The surface this binder covers is a short stretch of beta strands and loops, flanked by helices, on a MarR family transcriptional regulator from Actinomycetota. The binder is a nanobody of 114 residues, numbered sequentially along its chain.

The target sequence, possibly one domain of the protein, is: MRRRLRQSQAEGELTLPETAALSRLHRAGPTTSAALARLEQITPQSMGATLGSLEARGLVARGADPDDGRRVILSLTAAGGEVLRSRRNAKAEQLAQALAAEFTREELAQLLAAAPLIERVAERL

The starting nanobody is: DVQLQESGGGLVQAGGSLRLSCAASGSISSFDQVGWWRQAPGKEREFVARIDRYGDTLLADSVKGRFTISIDSAENTLALQMNRLKPEDTAVYYCFATKKEFYWGQGTQVTVSS

All structures and shifts in binding here are computed, never measured. The nanobody's CDR loops meet the target's strands and helices, while its framework reaches the loop carrying target Pro66 and Asp67. Each step is compared with the working design, the best so far.

Is D32V/F102Q affinity-enhancing, affinity-reducing or neutral? Strongly affinity-reducing, by prediction. Binder Asp32, in CDR1, rests against target Thr77 and Ala78 and hydrogen-bonds to the Ala78 backbone. Binder Phe102, in CDR3, lies across target Arg62, Gly63, Ile73 and Ser75. The variant has no reliable placement on the target, and either change could be responsible.

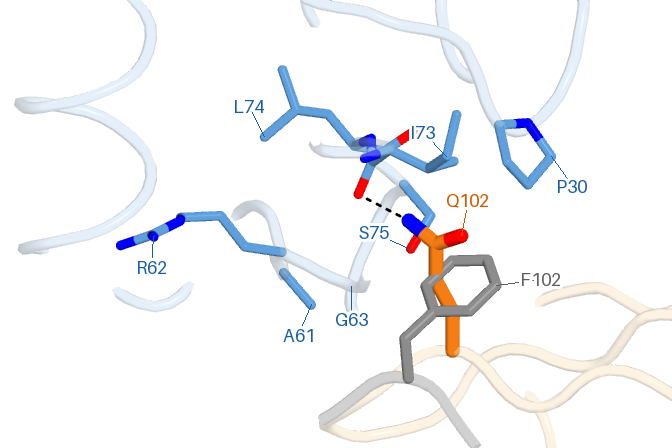
F102Q near target Arg62, Gly63, Ile73 and Ser75, with the old side chain gray, the new one orange and target residues blue. Throughout, dashed lines are the polar contacts of just the one model drawn; the discussion ignores those that don't recur across predictions.

Does the D32I variant retain less affinity than the working design? Yes, far less is predicted, and no dependable complex emerges. Isoleucine's side chain cannot accept a hydrogen bond, so losing the link to the target's Ala78 backbone is a plausible cause.

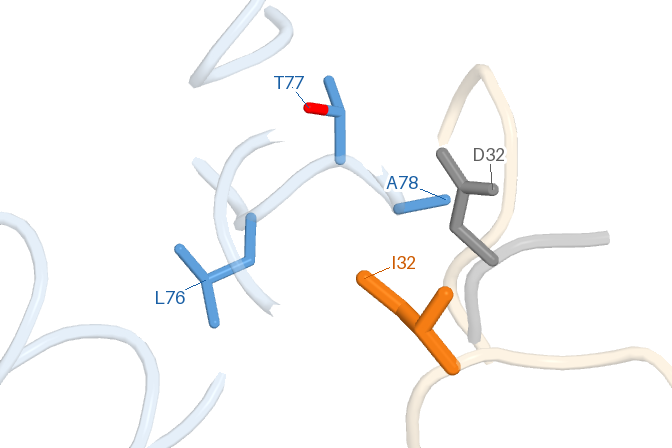
D32I beside target Leu76, Thr77 and Ala78.

Is binding worse or better with F102D? Much worse in the model, which cannot settle on a binding position. A small, charged aspartate is probably a poor substitute for a ring covering target Gly63 and Ile73, even with target Arg62 close by.

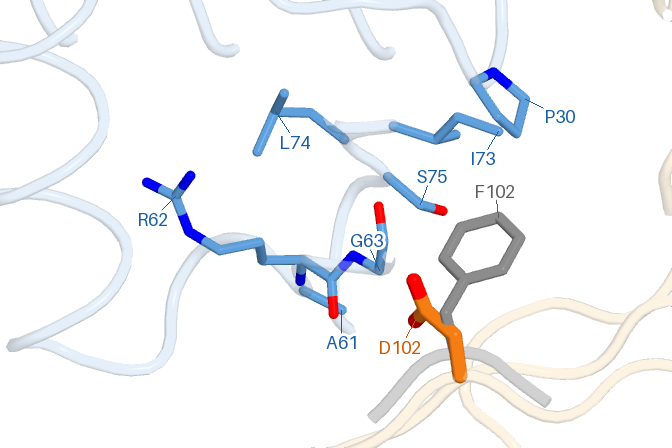
F102D laid onto the earlier design's pose, near target Arg62, Gly63, Ile73 and Ser75.

Does Q33M/L58Y rate as positive, negative or null for affinity? Strongly negative, as computed. Binder Gln33 hydrogen-bonds to the backbone of target Leu76, and binder Leu58, in CDR2, leans on target Arg27 and Ala28. Methionine gives up the polar amide and tyrosine adds bulk, but without a trustworthy structure their effects cannot be separated.

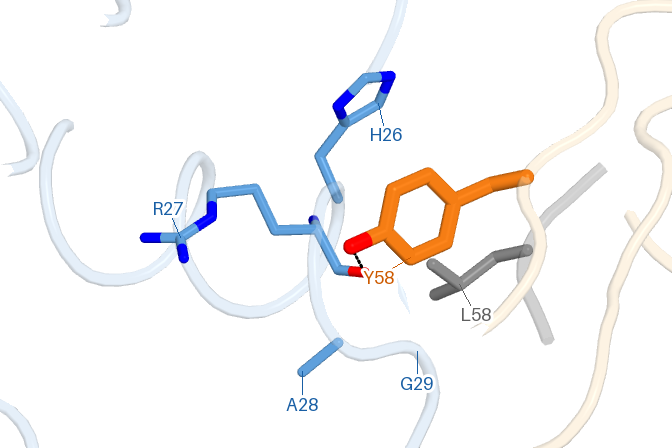
L58Y beside target His26, Arg27, Ala28 and Gly29.

How would binding shift if the nanobody took on D32L? It is predicted to weaken sharply, leaving the placement uncertain. Leucine is closer to aspartate in shape than isoleucine is, which suggests that the missing polar group matters more than the branching.

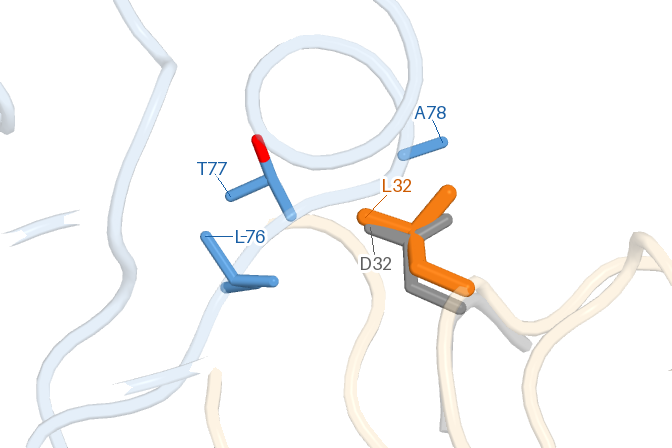
D32L beside target Leu76, Thr77 and Ala78.

Which category fits R50W/E101W: enhancing, reducing or neutral? Affinity-reducing, the prediction says. Binder Arg50 only grazes target His26 and Pro30, and binder Glu101 only grazes target Arg62. Two large rings replace two charges, and no credible complex shows whether they fill any useful space.

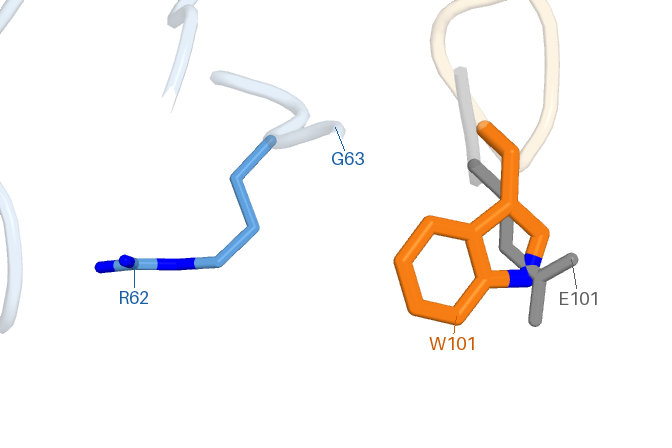
E101W near target Arg62 and Gly63.

Does F102Y leave the nanobody with less affinity? Yes, it is expected to retain less, though the drop is milder than with aspartate. Tyrosine keeps the ring and adds only a hydroxyl, yet the pose becomes unreliable. The pocket on the target's strands may have little tolerance for extra length or polarity.

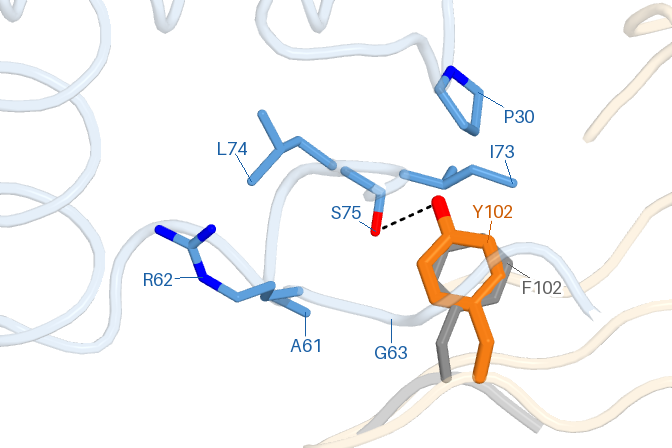
F102Y near target Arg62, Gly63, Ile73 and Ser75.

Is binding worse or better with R50W alone? Worse, by prediction, again with no convincing placement. This change therefore costs something without E101W. Arginine's faint contacts with target His26 and Pro30 do not explain why, though its charge or flexibility may matter.

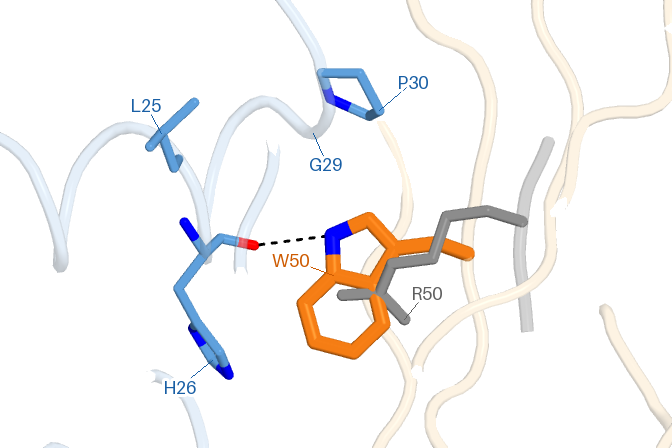
R50W near target Leu25, His26, Gly29 and Pro30.

Is Y54W positive, negative or null for affinity? Positive, the model indicates. Binder Tyr54, in CDR2, hydrogen-bonds to target Glu82 and lies against Arg85. Tryptophan gives up that bond but spreads over Ala78, Gly81, Glu82 and Arg85. The small alanine and glycine probably leave a flat patch of helix that suits the broader ring. Y54W joins the working design.

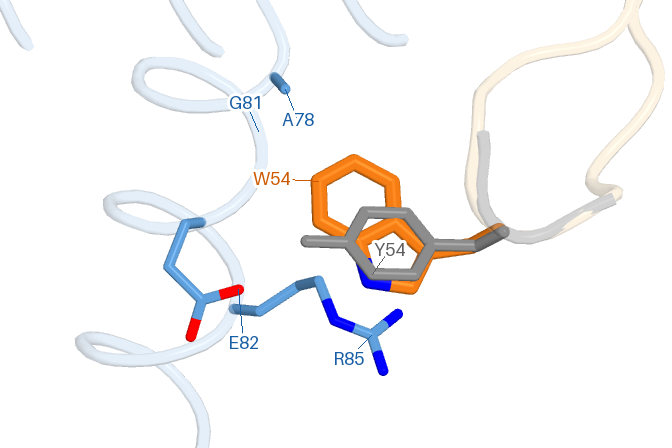
Y54W against target Ala78, Gly81, Glu82 and Arg85.

What would R53Y/K100R do to binding? It is predicted to strengthen it. Binder Tyr53 sits against target Ala78, as the arginine did, and binder Arg100 brushes target Ala61 as lightly as the lysine did. The contacts do not explain the gain, and neither change can claim it alone. Both are carried forward.

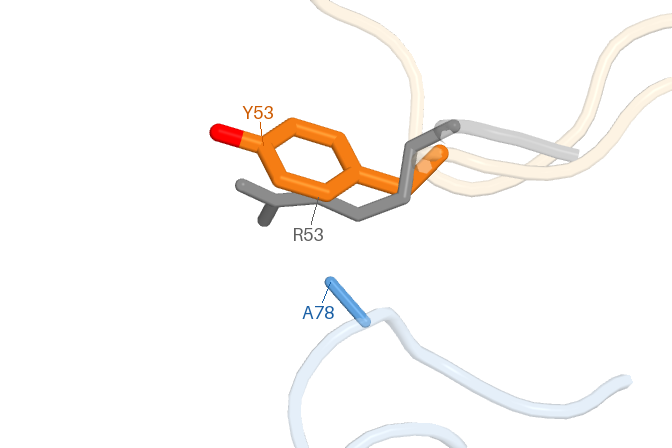
R53Y beside target Ala78.

Does T98Q count as enhancing, reducing or neutral? About affinity-neutral, as modelled. Binder Thr98, in CDR3, scarcely reaches target Ser75, whereas the longer glutamine hydrogen-bonds to it and touches Ala61. Meanwhile binder Phe47 loses contact with target Gly29, perhaps offsetting the gain. Thr98 stays.

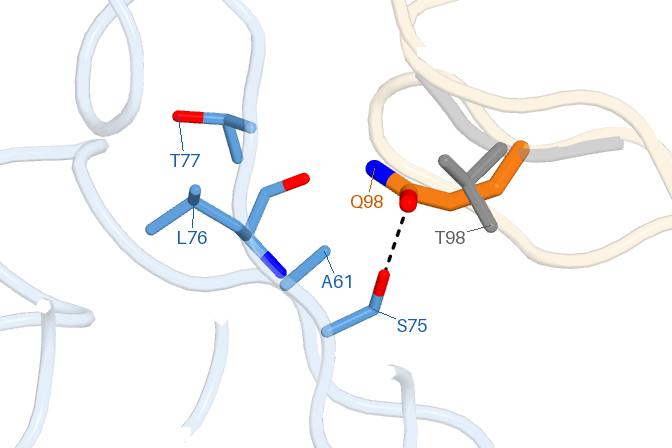
T98Q near target Ala61, Ser75, Leu76 and Thr77.

Does the D32Y/F102M variant hold less affinity than the working design? Yes, much less is expected, and its position on the target is unresolved. Tyrosine removes the compact carboxylate beside target Ala78. Methionine is nonpolar but lacks the flat face of Phe102, which by now also touches target Ala61. Either loss could be enough.

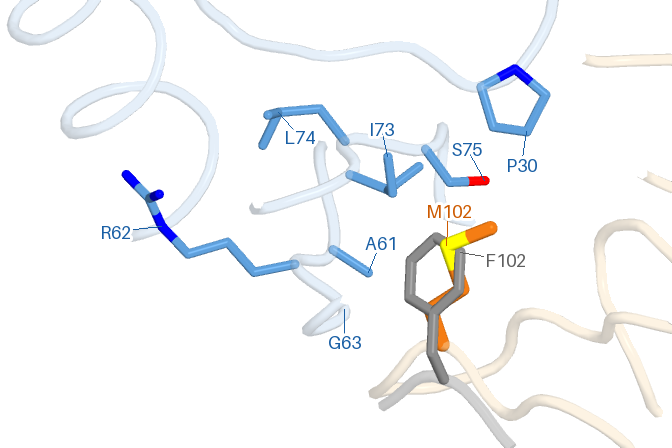
F102M near target Ala61, Arg62, Gly63, Ile73 and Ser75.

Is binding worse or better with L58Y/T98R? Far worse, by computation, with no reliable complex. Larger side chains replace the leucine against target Arg27 and Ala28 and the threonine near target Ser75. Both pairs containing L58Y fare badly, which casts suspicion on that tyrosine without isolating it.

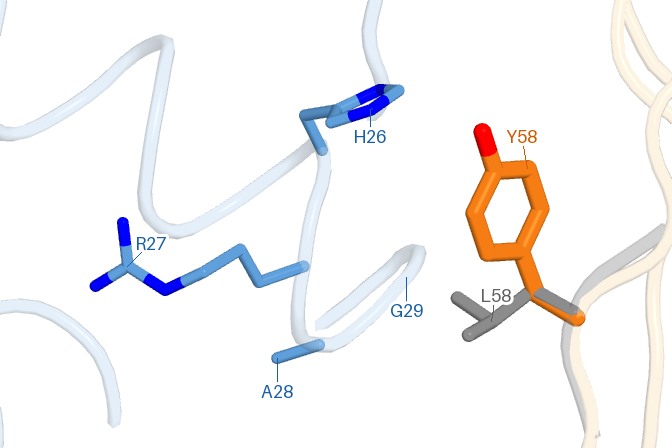
L58Y laid onto the earlier design's pose, near target His26, Arg27, Ala28 and Gly29.

How does D32P/F96M rate: positive, negative or null? Heavily negative in the prediction, which finds no secure placement. Proline constrains CDR1 and lacks the carboxylate that faces target Ala78, while methionine removes the binder's Phe96 ring from target Pro30. Since other changes at position 32 are costly by themselves, this says little about methionine.

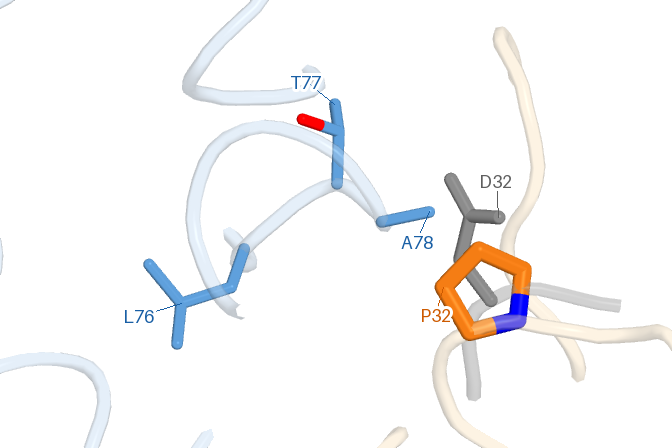
D32P beside target Leu76, Thr77 and Ala78.

How would binding move with F96W? The model expects it to strengthen. Tryptophan keeps the contact with target Pro30 and extends to Ser75, while binder Arg45 gains a backbone hydrogen bond with target Arg71. Aromatic rings stack well on proline, and the larger one probably bridges loop and strand better. The working design takes on F96W.

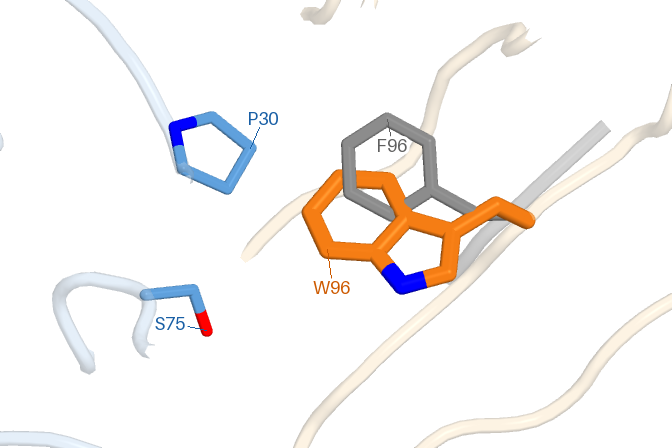
F96W beside target Pro30 and Ser75.

Is W54P affinity-enhancing, affinity-reducing or neutral? Predicted to be severely affinity-reducing. Of the four target residues under the tryptophan, proline keeps only Arg85. Binder Gln33 also loses its bond to target Leu76, and binder Glu44 no longer lies against target Arg71. New contacts, including a hydrogen bond from binder Thr98 to target Ser75, apparently cannot make up for the uncovered helix.

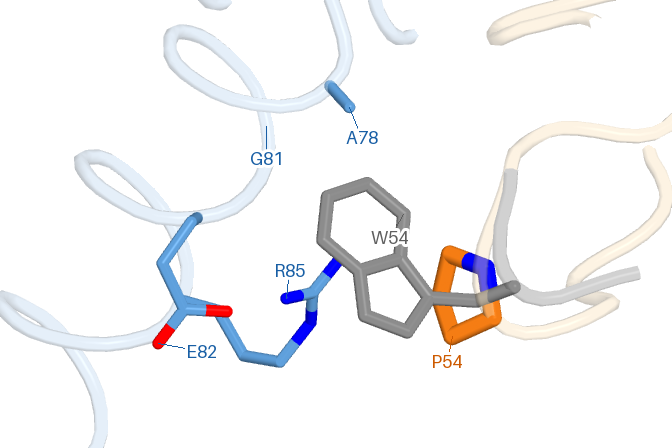
W54P near target Ala78, Gly81, Glu82 and Arg85.

Does the L58S variant retain less affinity? No, it is predicted to retain about the same. Serine trades leucine's contact with target Ala28 for glancing ones from His26 to Gly29. Binder Asp56 gains a hydrogen bond to target His26, while binder Trp54 slips off target Ala78. These shifts may roughly cancel, and Leu58 stays.

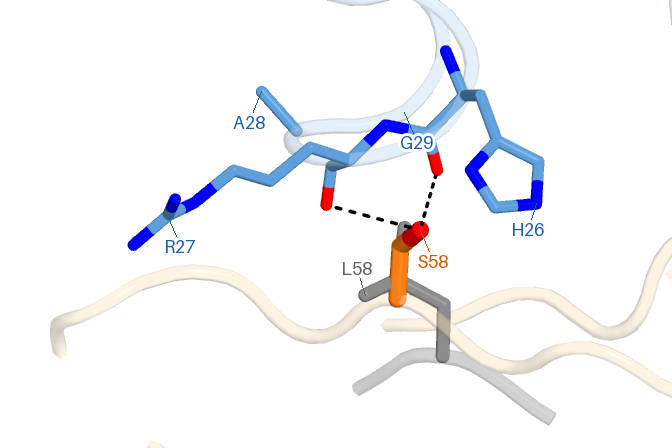
L58S near target His26, Arg27, Ala28 and Gly29.

Is binding worse or better with F102R? Much worse, as predicted, and the complex cannot be placed with confidence. Arginine brings a positive charge near target Arg62 and removes the ring over Gly63 and Ile73. Aspartate fares badly too, so the lost nonpolar fit is the likelier common cause.

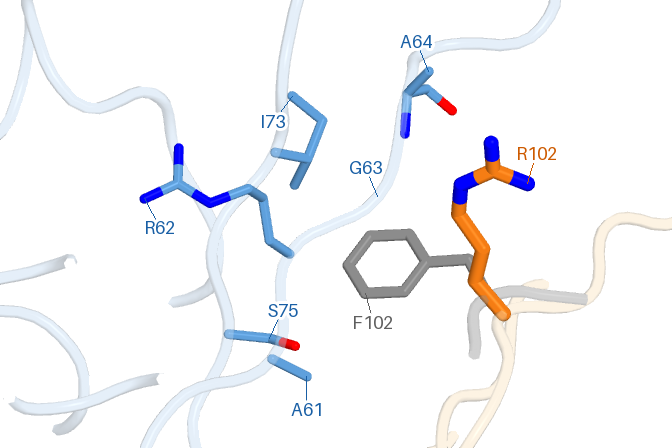
F102R near target Arg62, Gly63, Ile73 and Ser75.

Is D32T/Y53G positive, negative or null for affinity? Strongly negative in the model, with no dependable pose. Both binder positions touch target Ala78. Threonine can hydrogen-bond but lacks aspartate's charge and reach, and glycine removes the tyrosine side chain altogether. Their separate costs are unknown.

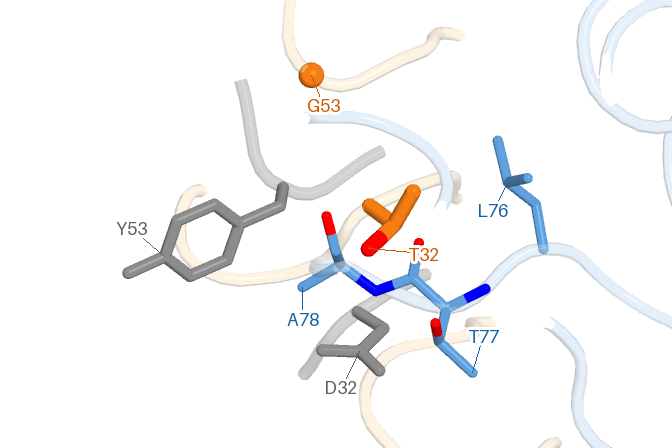
D32T/Y53G near target Leu76, Thr77 and Ala78.

The best design overall carries R53Y/Y54W/F96W/K100R. It is predicted to bind far better than the starting nanobody, with a confidently modelled interface.

Its sequence is: DVQLQESGGGLVQAGGSLRLSCAASGSISSFDQVGWWRQAPGKEREFVARIDYWGDTLLADSVKGRFTISIDSAENTLALQMNRLKPEDTAVYYCWATKREFYWGQGTQVTVSS

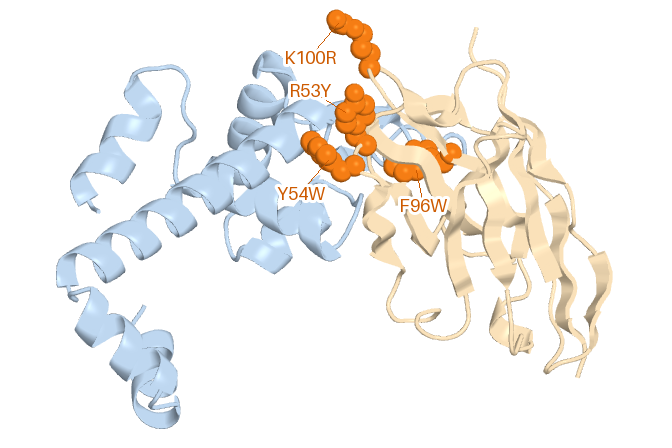
The whole final complex, with the target pale blue, the binder pale orange and side chains that differ from the start as orange spheres.

What, then, does this target want from a binder? The predictions favor broad aromatic faces: Trp54 on the target helix around Gly81, Trp96 between target Pro30 and Ser75, and Phe102 across the target's strands, where even tyrosine falls short. Tyr53 and Arg100 are favored as a pair.

They also favor keeping Asp32 at the target's Ala78 backbone, and Arg50, which in the final model hydrogen-bonds to the backbone of target His26. Binder Gln33 bonds to target Leu76, though its worth is never tested alone. The same caution applies to the unchanged framework, where binder Gln39, Glu44 and Arg45 make polar contacts with the target loop from Asp65 to Arg71.

Serine at binder position 58 and glutamine at 98 appear tolerated but bring no predicted gain. The models argue against nonpolar side chains at 32, charge or added polarity at 102, tryptophan at 50, proline at 54 and, less certainly, tyrosine at 58.